# Editing a helical minibinder against a Cardinium methyltransferase

The starting design is a 69-residue minibinder that lays two helices against methylated-DNA--[protein]-cysteine S-methyltransferase from Cardinium. All structures and binding outcomes here are computed, not measured.

Target: MKTISLKWVQTSSNAIDSLMIYYTYINTRMGRILLTASNDKLIGLHIEGQKHFPIIKDYWQHNPHIAVFTNTKIQLNDYFRLKSSYFNIDYRLNGTSFQKNIWQSLTRIPYGVVCTYKTFASLTAYPHAIRAVASAIGKNPLSILLPCHRVIRSDGSLGGYAAGTAVKKQLLTLEAQAIS

Starting design: MDEKKIKKIKKALKILIKIYMDLKEAIKKLKEKGSSDDNDDDIKLYKALLKKVRKLIKKVIKELKKLKQ

Here is the predicted structure of the unmutated complex.
């Protein structure tokens, strides 16, 4: 019969905690939003029903009380109530170097401003890879926080949005109403 | 006179002007497609956003003029 040492249990517990993914749901005007985090950094913000919505794994732990979720909930509430035009949330991006550059570059589009995919690409490290840039935009892991809703097509159409064009239009309409 | 600050502001102004012109062209293209519920709604939204970009451009021009005295 194998006896597990106290050291082994403590070491294994610490390693498991460092690999833990936490999640919670919050209710918003845009519907229910799934928040995911690891090591107290936000790793996902997904609108329920959107494309690329994560499959919640059995080993993920529901916990609405971790600090980054509380902070994100407050800042999203302020955003939807027109009390704030920016976010200051600790997040981490997981993806290729290309994807991370594109996703981080989205924050360069000011609140209440839109630009075309071509103009947005010119702000990235990959100004000539417009199709690949558009593909990465569609896989944005932090909807709203990283403002992919602010990128439109050059023909004037809104273009795609992971949560659908109705949600994209609602977000842009909200930002257009803010007094600046 | 801060040469580095002026250079950064000029770069931001170029980007904002490009954004403004892209949005004007987007409105023009929607108008050319003809009237529909979706197009008319989008034109109204884009006109409101265009006002915001115009305000930003005016602010940036004022700041640039102040620094270039």
């Amino acid at each position: 019969m194998k006896t597990i040492s106290l050291k082994w249990v403590q070491t294994s517990s610490n390693a498991i905690d460092s690999l833990m993914i936490y999640y919670t749901y919050i209710n918003t005007r845009m519907g229910r939003i799934l928040l995911t985090a690891s090591n107290d950094k936000l790793i996902g913000l997904h609108i329920e029903g959107q494309k690329h919505f994560p499959i919640i794994k059995d080993y993920w732990q529901h916990n609405p009380h971790i600090a980054v979720f509380t902070n994100t909930k407050i800042q999203l509430n302020d955003y939807f109530r027109l009390k704030s035009s920016y976010f200051n949330i600790d997040y981490r991006l997981n993806g290729t170097s290309f994807q991370k550059n594109i996703w981080q570059s989205l924050t360069r589009i000011p609140y209440g401003v839109v630009c075309t995919y071509k103009t947005f690409a010119s702000l990235t490290a990959y100004p000539h890879a417009i199709r690949a840039v558009a593909s990465a935009i569609g896989k944005n892991p932090l909807s709203i926080l990283l403002p992919c809703h602010r990128v439109i097509r050059s023909d004037g159409s809104l273009g795609g949005y992971a949560a659908g064009t109705a949600v994209k239009k609602q977000l842009l309409t909200l930002e257009a109403q803010a007094i600046s | 006179m801060d040469e580095k600050k002026i250079k950064k502001i000029k770069k931001a102004l170029k980007i904002l002007i490009k954004i403004y012109m892209d949005l004007k062209e987007a409105i023009k293209k929607l108008k050319e497609k003809g009237s529909s519920d979706d197009n008319d709604d989008d034109i109204k939204l884009y006109k409101a956003l265009l006002k915001k970009v115009r305000k930003l451009i005016k602010k940036v021009i004022k700041e640039l003029k102040k620094l270039k005295q």

On binder helix 1, I15 rests against target L123, D22 hydrogen-bonds to target T116 and T119, and K33 pairs with target D155. On helix 2, Y46 nestles among target I152, G156 and L158, while L49 and V53 cover the target's G112–V114 loop segment. Each candidate edits the incumbent, the best binder so far.

## 1. I15L, D41E, L56K

Following I15L, D41E and L56K, predicted binding is enhanced. L15 keeps the contact with target L123. On helix 2, the longer E41 reaches a salt bridge with target K169, and K56 hydrogen-bonds to the target's Y111 backbone. Either new bond may help, and all three edits carry forward.

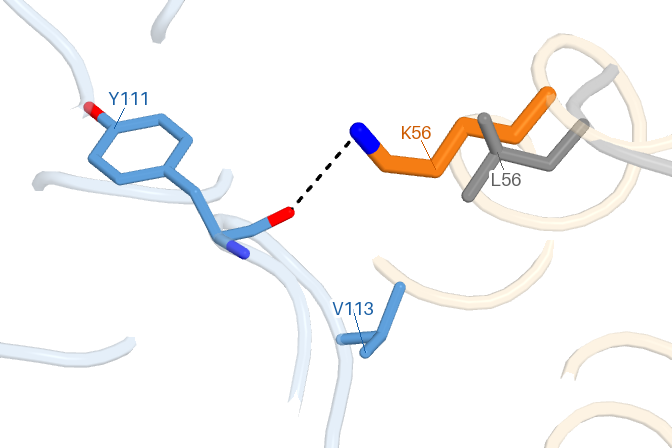
L56K beside target Y111 and V113, with the old side chain gray, the new one orange and target residues blue. Throughout, dashed lines are the polar contacts of just the one model drawn; the discussion ignores those that don't recur across predictions.

## 2. L15N, K33Q, L45M

With L15N, K33Q and L45M, modelled association is strongly disfavored relative to the incumbent. Polar N15 only grazes target L123, and neutral Q33 gives up the salt bridge and backbone bond to target D155. M45 still meets target L172 and T173, making the helix 1 edits likelier causes.

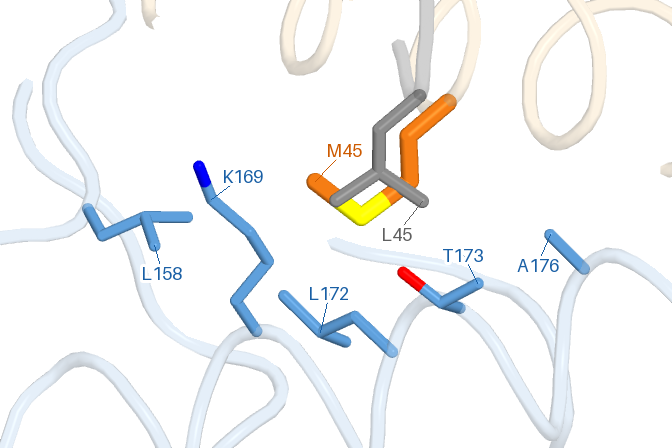
L45M among target L158, K169, L172, T173 and A176.

## 3. D38L, L45K, K52R

The D38L, L45K, K52R candidate is predicted to bind more weakly than the incumbent. K45 trades packing against target L172 and T173 for a positive charge near target K169, a plausible repulsion. R52 leaves target E175 and A176 for I179, while position 38 stays peripheral.

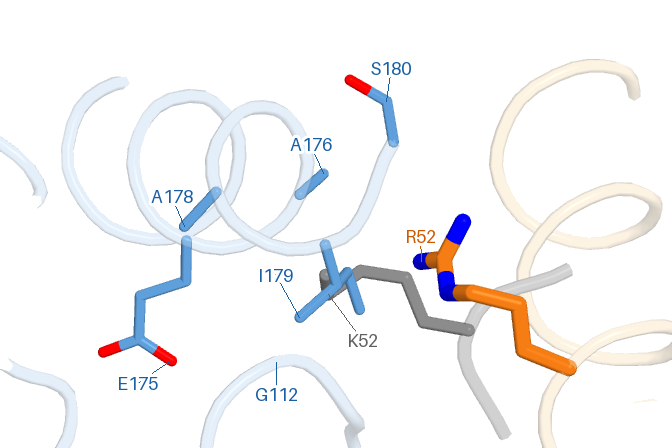
K52R near target E175, A176, A178 and I179.

## 4. L15R, A26L, Y46W

The computed consequence of L15R, A26L and Y46W for complex formation is a large loss. R15 brings like charge near target R108. The bulkier L26 and W46 touch more of the target, yet binder D22 loses its hold on target T116. Added bulk may be displacing that polar contact.

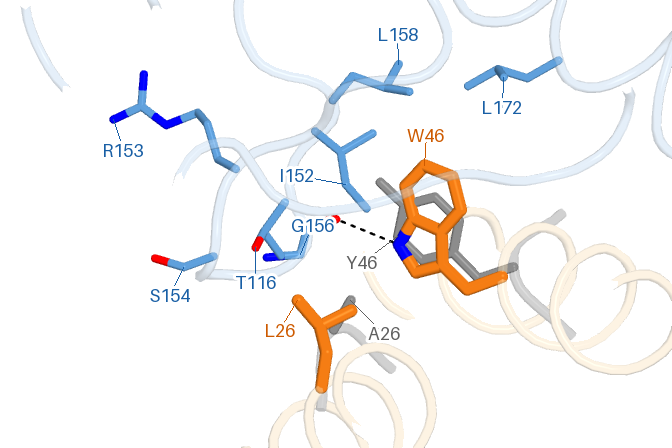
Y46W and A26L with target T116, I152, G156, L158 and L172.

## 5. L30F, K33M, K52L

Following L30F, K33M and K52L, predicted binding is sharply reduced. No reliable pose emerges, so the new contacts are unknown. In the incumbent, L30 lies against target G156, and K33 and K52 bond to target D155 and A178 respectively, which hydrocarbon or thioether tips are unlikely to reproduce.

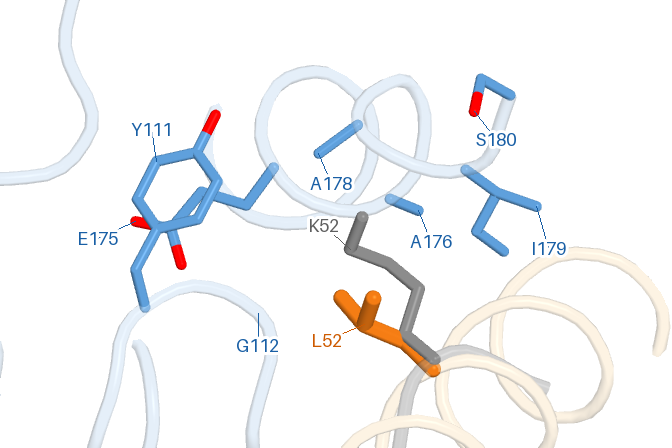
K52L near target G112, E175, A176 and A178.

## 6. L15I, K18N, V53Y

For the binder carrying L15I, K18N and V53Y, computed association is heavily disfavored. I15 still meets target L123, but the shorter N18 lets go of target T119 and S122. Y53 gains a bond to the target's V114 backbone while binder neighbors L49 and K52 lose some packing, suggesting that the ring crowds this loop.

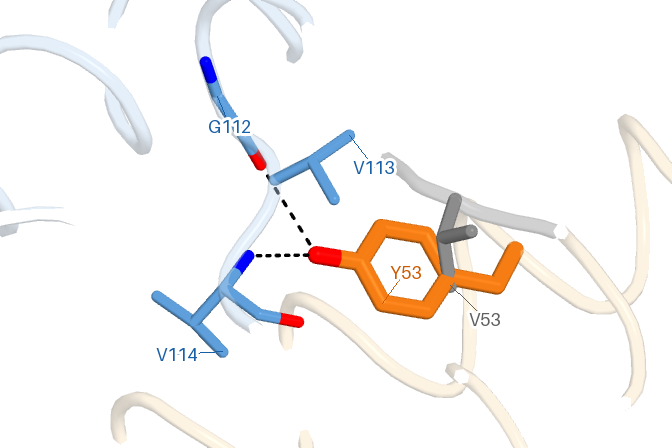
V53Y against target G112, V113 and V114.

## 7. L15Q, L16A, L45M

Built from the incumbent, the L15Q, L16A, L45M candidate is a much weaker binder in prediction. M45 retains its packing, and position 16 has little to lose. Q15 slips away from target L123, much as N15 does, hinting that this patch prefers a nonpolar partner.

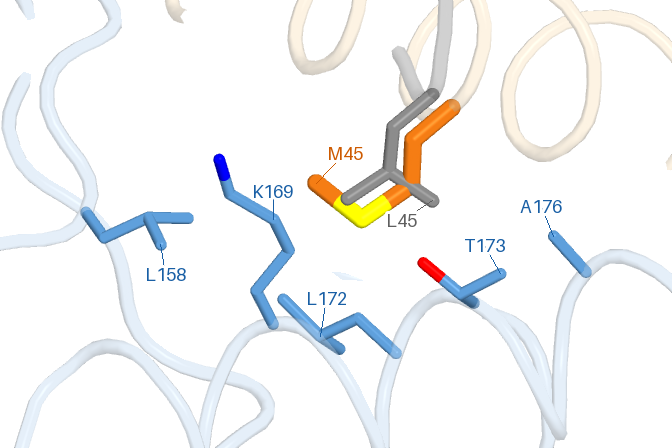
L45M beside target L158, K169, L172 and T173.

## 8. L30M, D38E, E41Y

L30M, D38E and E41Y make little difference to predicted complex formation. M30 stays against target G156. The salt bridge to target K169 passes from binder position 41 to E38, while Y41 hydrogen-bonds to target T173. The exchanges appear to balance, and the incumbent stays.

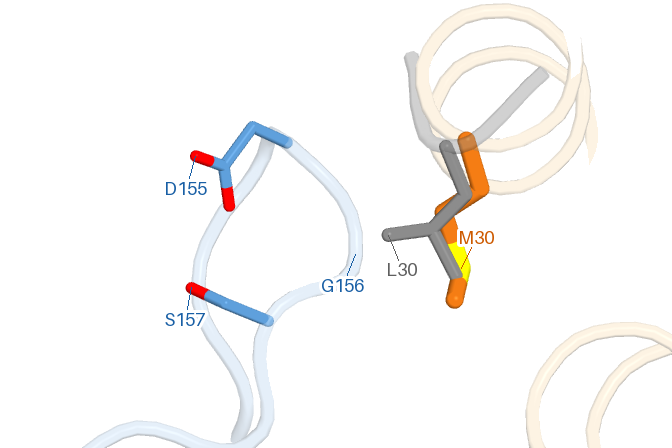
L30M alongside target D155, G156 and S157.

## 9. D22M, A26S, K29H

After D22M, A26S and K29H, modelled binding drops steeply, and the binder cannot be placed with confidence. Methionine cannot replace the hydrogen bonds from D22 to target T116 and T119, a likely cost. The other edits, facing target G156 and D155, may also contribute.

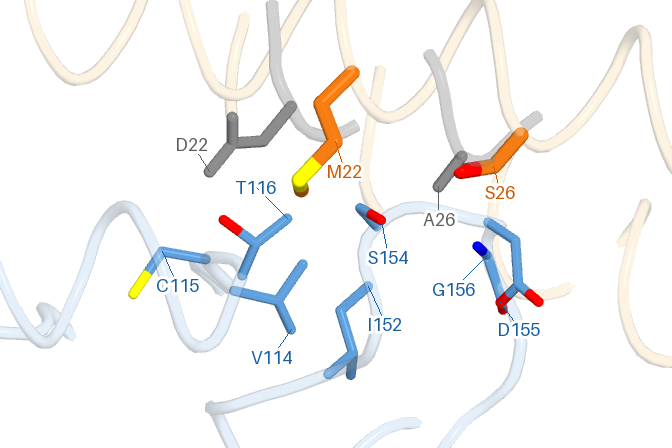
D22M and A26S with target C115, T116, I152 and G156.

## 10. I19Y, G34P, D42R

With I19Y, G34P and D42R, predicted association is on par with the incumbent. Y19 spreads beyond target V113 to P110, C115, T119 and L123, and bonds to the target's R108 backbone. R42 forfeits a salt bridge to target K169, and binder loop residue P34 makes no lasting contact. Gain and loss may cancel, and nothing carries forward.

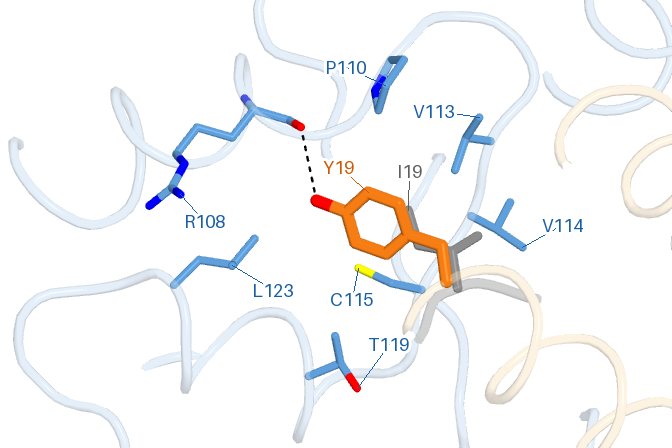
I19Y among target R108, P110, V113, C115, T119 and L123.

## 11. D22N, L30K, E41D

The D22N, L30K, E41D candidate is expected to bind far more weakly than the incumbent. Without a dependable pose, explanations are tentative. N22 removes the charge facing target T116 and T119, K30 puts a charge by target G156, and D41 shortens the reach toward target K169.

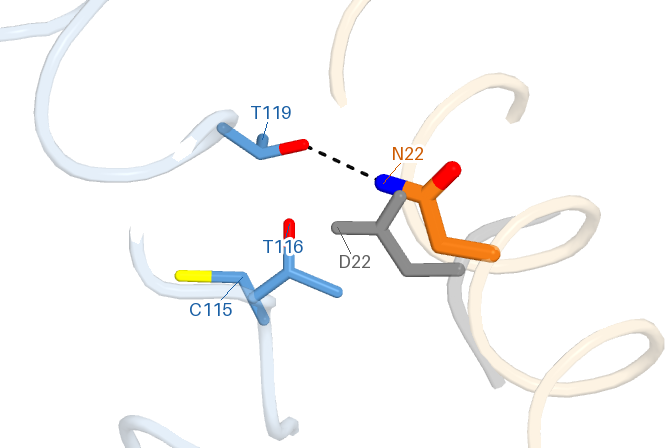
D22N facing target C115, T116 and T119.

## 12. I19Y, K52N, K56Y

For I19Y, K52N and K56Y, the computed effect on complex formation is a gain. Y19 again packs broadly and bonds to the target's R108 backbone. Y56 keeps the backbone bond to target Y111 and adds packing against target P110 and I179. N52 swaps a backbone bond to target A178 for one to target G112.

Tyrosine offers both a flat ring and a hydroxyl, which plausibly suits a loop presenting nonpolar side chains and exposed backbone. No edit is isolated, and all three enter the new incumbent.

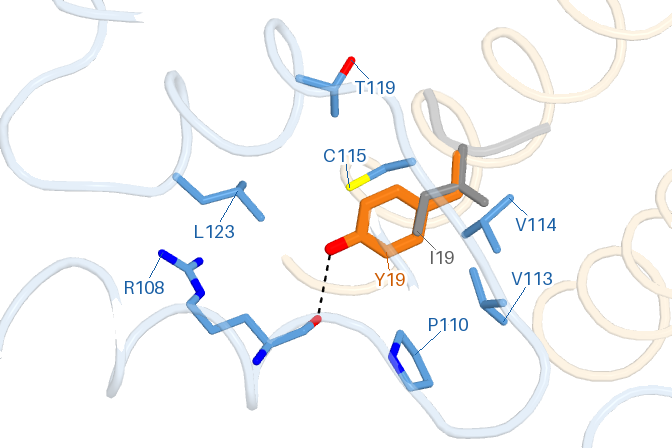
I19Y with target R108, P110, V113, C115, T119 and L123.

## 13. K18A, K29M, D42R

Following K18A, K29M and D42R, predicted binding is essentially unaltered. A18 drops the hydrogen bond to target S122, R42 drops the salt bridge to target K169, and M29 still leans on target D155. Neither lost bond seems essential, and the incumbent stands.

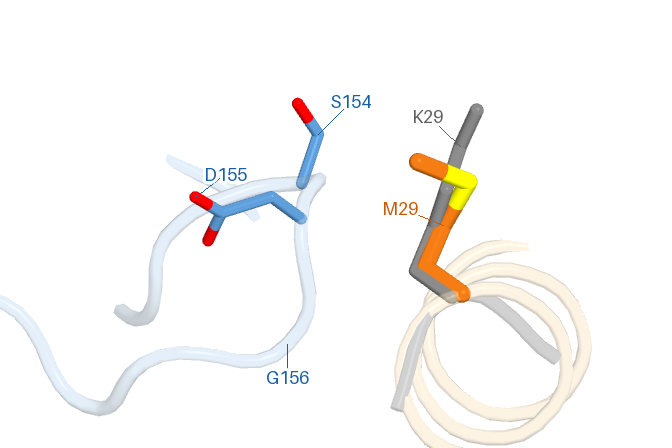
K29M beside target S154, D155 and G156.

## 14. K29M, D42Y, K62I

For the binder carrying K29M, D42Y and K62I, modelled association roughly matches the incumbent's. Y42 replaces its salt bridge with packing against target L158 and K169. M29 keeps its contact with target D155, and I62 lies outside the interface. None is retained.

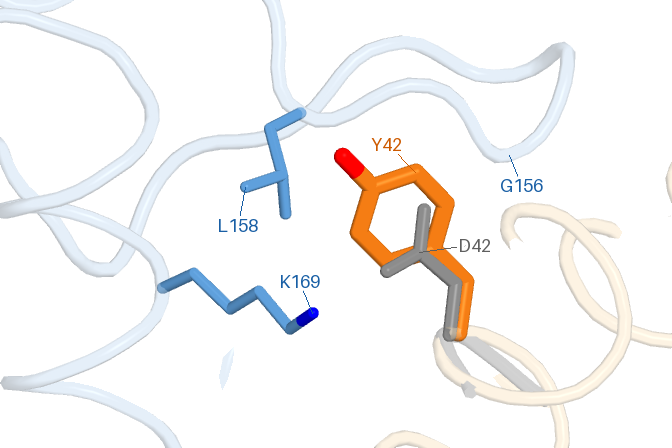
D42Y near target G156, L158 and K169.

## 15. A26D, L30V, E41V

The A26D, L30V, E41V candidate is a far weaker predicted binder. The pose shifts: D26 engages target K57 and Y59, V30 leaves target G156, and V41 cannot pair with target K169. Binder Y19 and D22 lose contacts too. Possibly a carboxylate is unwelcome in alanine's place beside target I152 and G156.

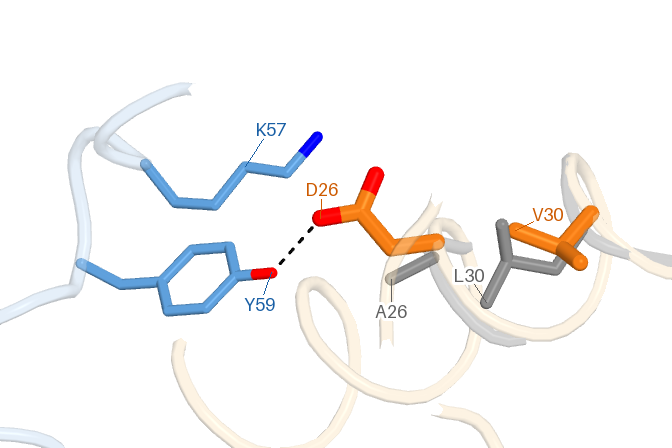
A26D and L30V with target K57 and Y59, the old binder laid onto the new pose.

## 16. K11D, L45N, Y56A

K11D, L45N and Y56A bring a large predicted loss in complex formation, with no trustworthy pose. A56 lacks the ring that covers target P110, V113 and I179, and N45 puts an amide where leucine meets target L172. Both are likelier causes than K11D, which alters a position with no stable contact.

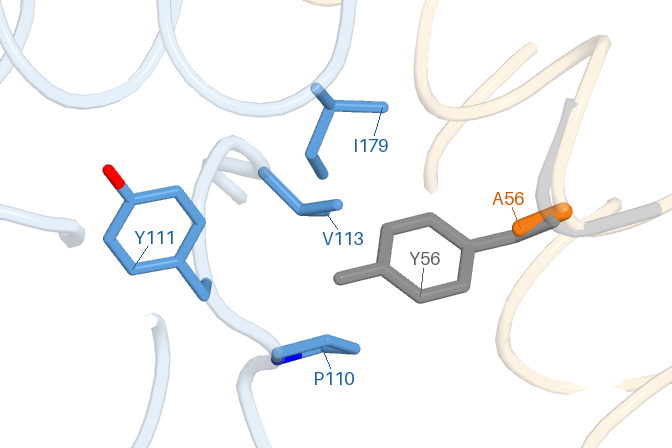
Y56A with target P110, Y111, V113 and I179, the variant laid onto the earlier design's pose.

## The final design and what the target wants

Candidate 12 is the overall best, carrying I15L, I19Y, D41E, K52N and L56Y relative to the start. Its predicted binding is far better than the starting design's, and its interface is confidently modelled.

Final design: MDEKKIKKIKKALKLLIKYYMDLKEAIKKLKEKGSSDDNDEDIKLYKALLKNVRKYIKKVIKELKKLKQ

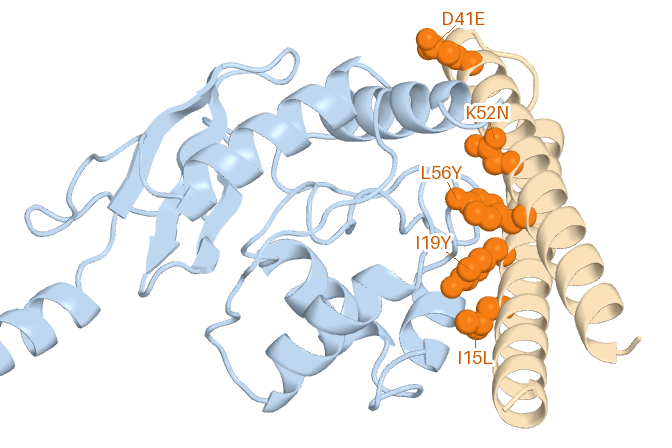
The whole final complex, target pale blue and binder pale orange, with side chains that differ from the start as orange spheres.

Because edits come in groups, preferences at single positions are inferences. The predictions favor tyrosines at binder positions 19 and 56 around target P110 and V113, accompanied by N52 and a compact V53. They favor leucines at 15 and 45 against target L123 and L172, and aspartate at 22 bonded to target T116 and T119. Along the target's I152–L158 loop, they favor keeping a small A26, aliphatic L30, positive K33 and aromatic Y46. Every candidate that matches or beats the incumbent also keeps an acid paired with target K169.

Binder positions 18, 29 and 42 appear tolerant. The predictions favor avoiding polar or charged side chains at 15 and 45, bulk or charge at 26, a large ring at 53, and the loss of D22, K33 or the ring at 56.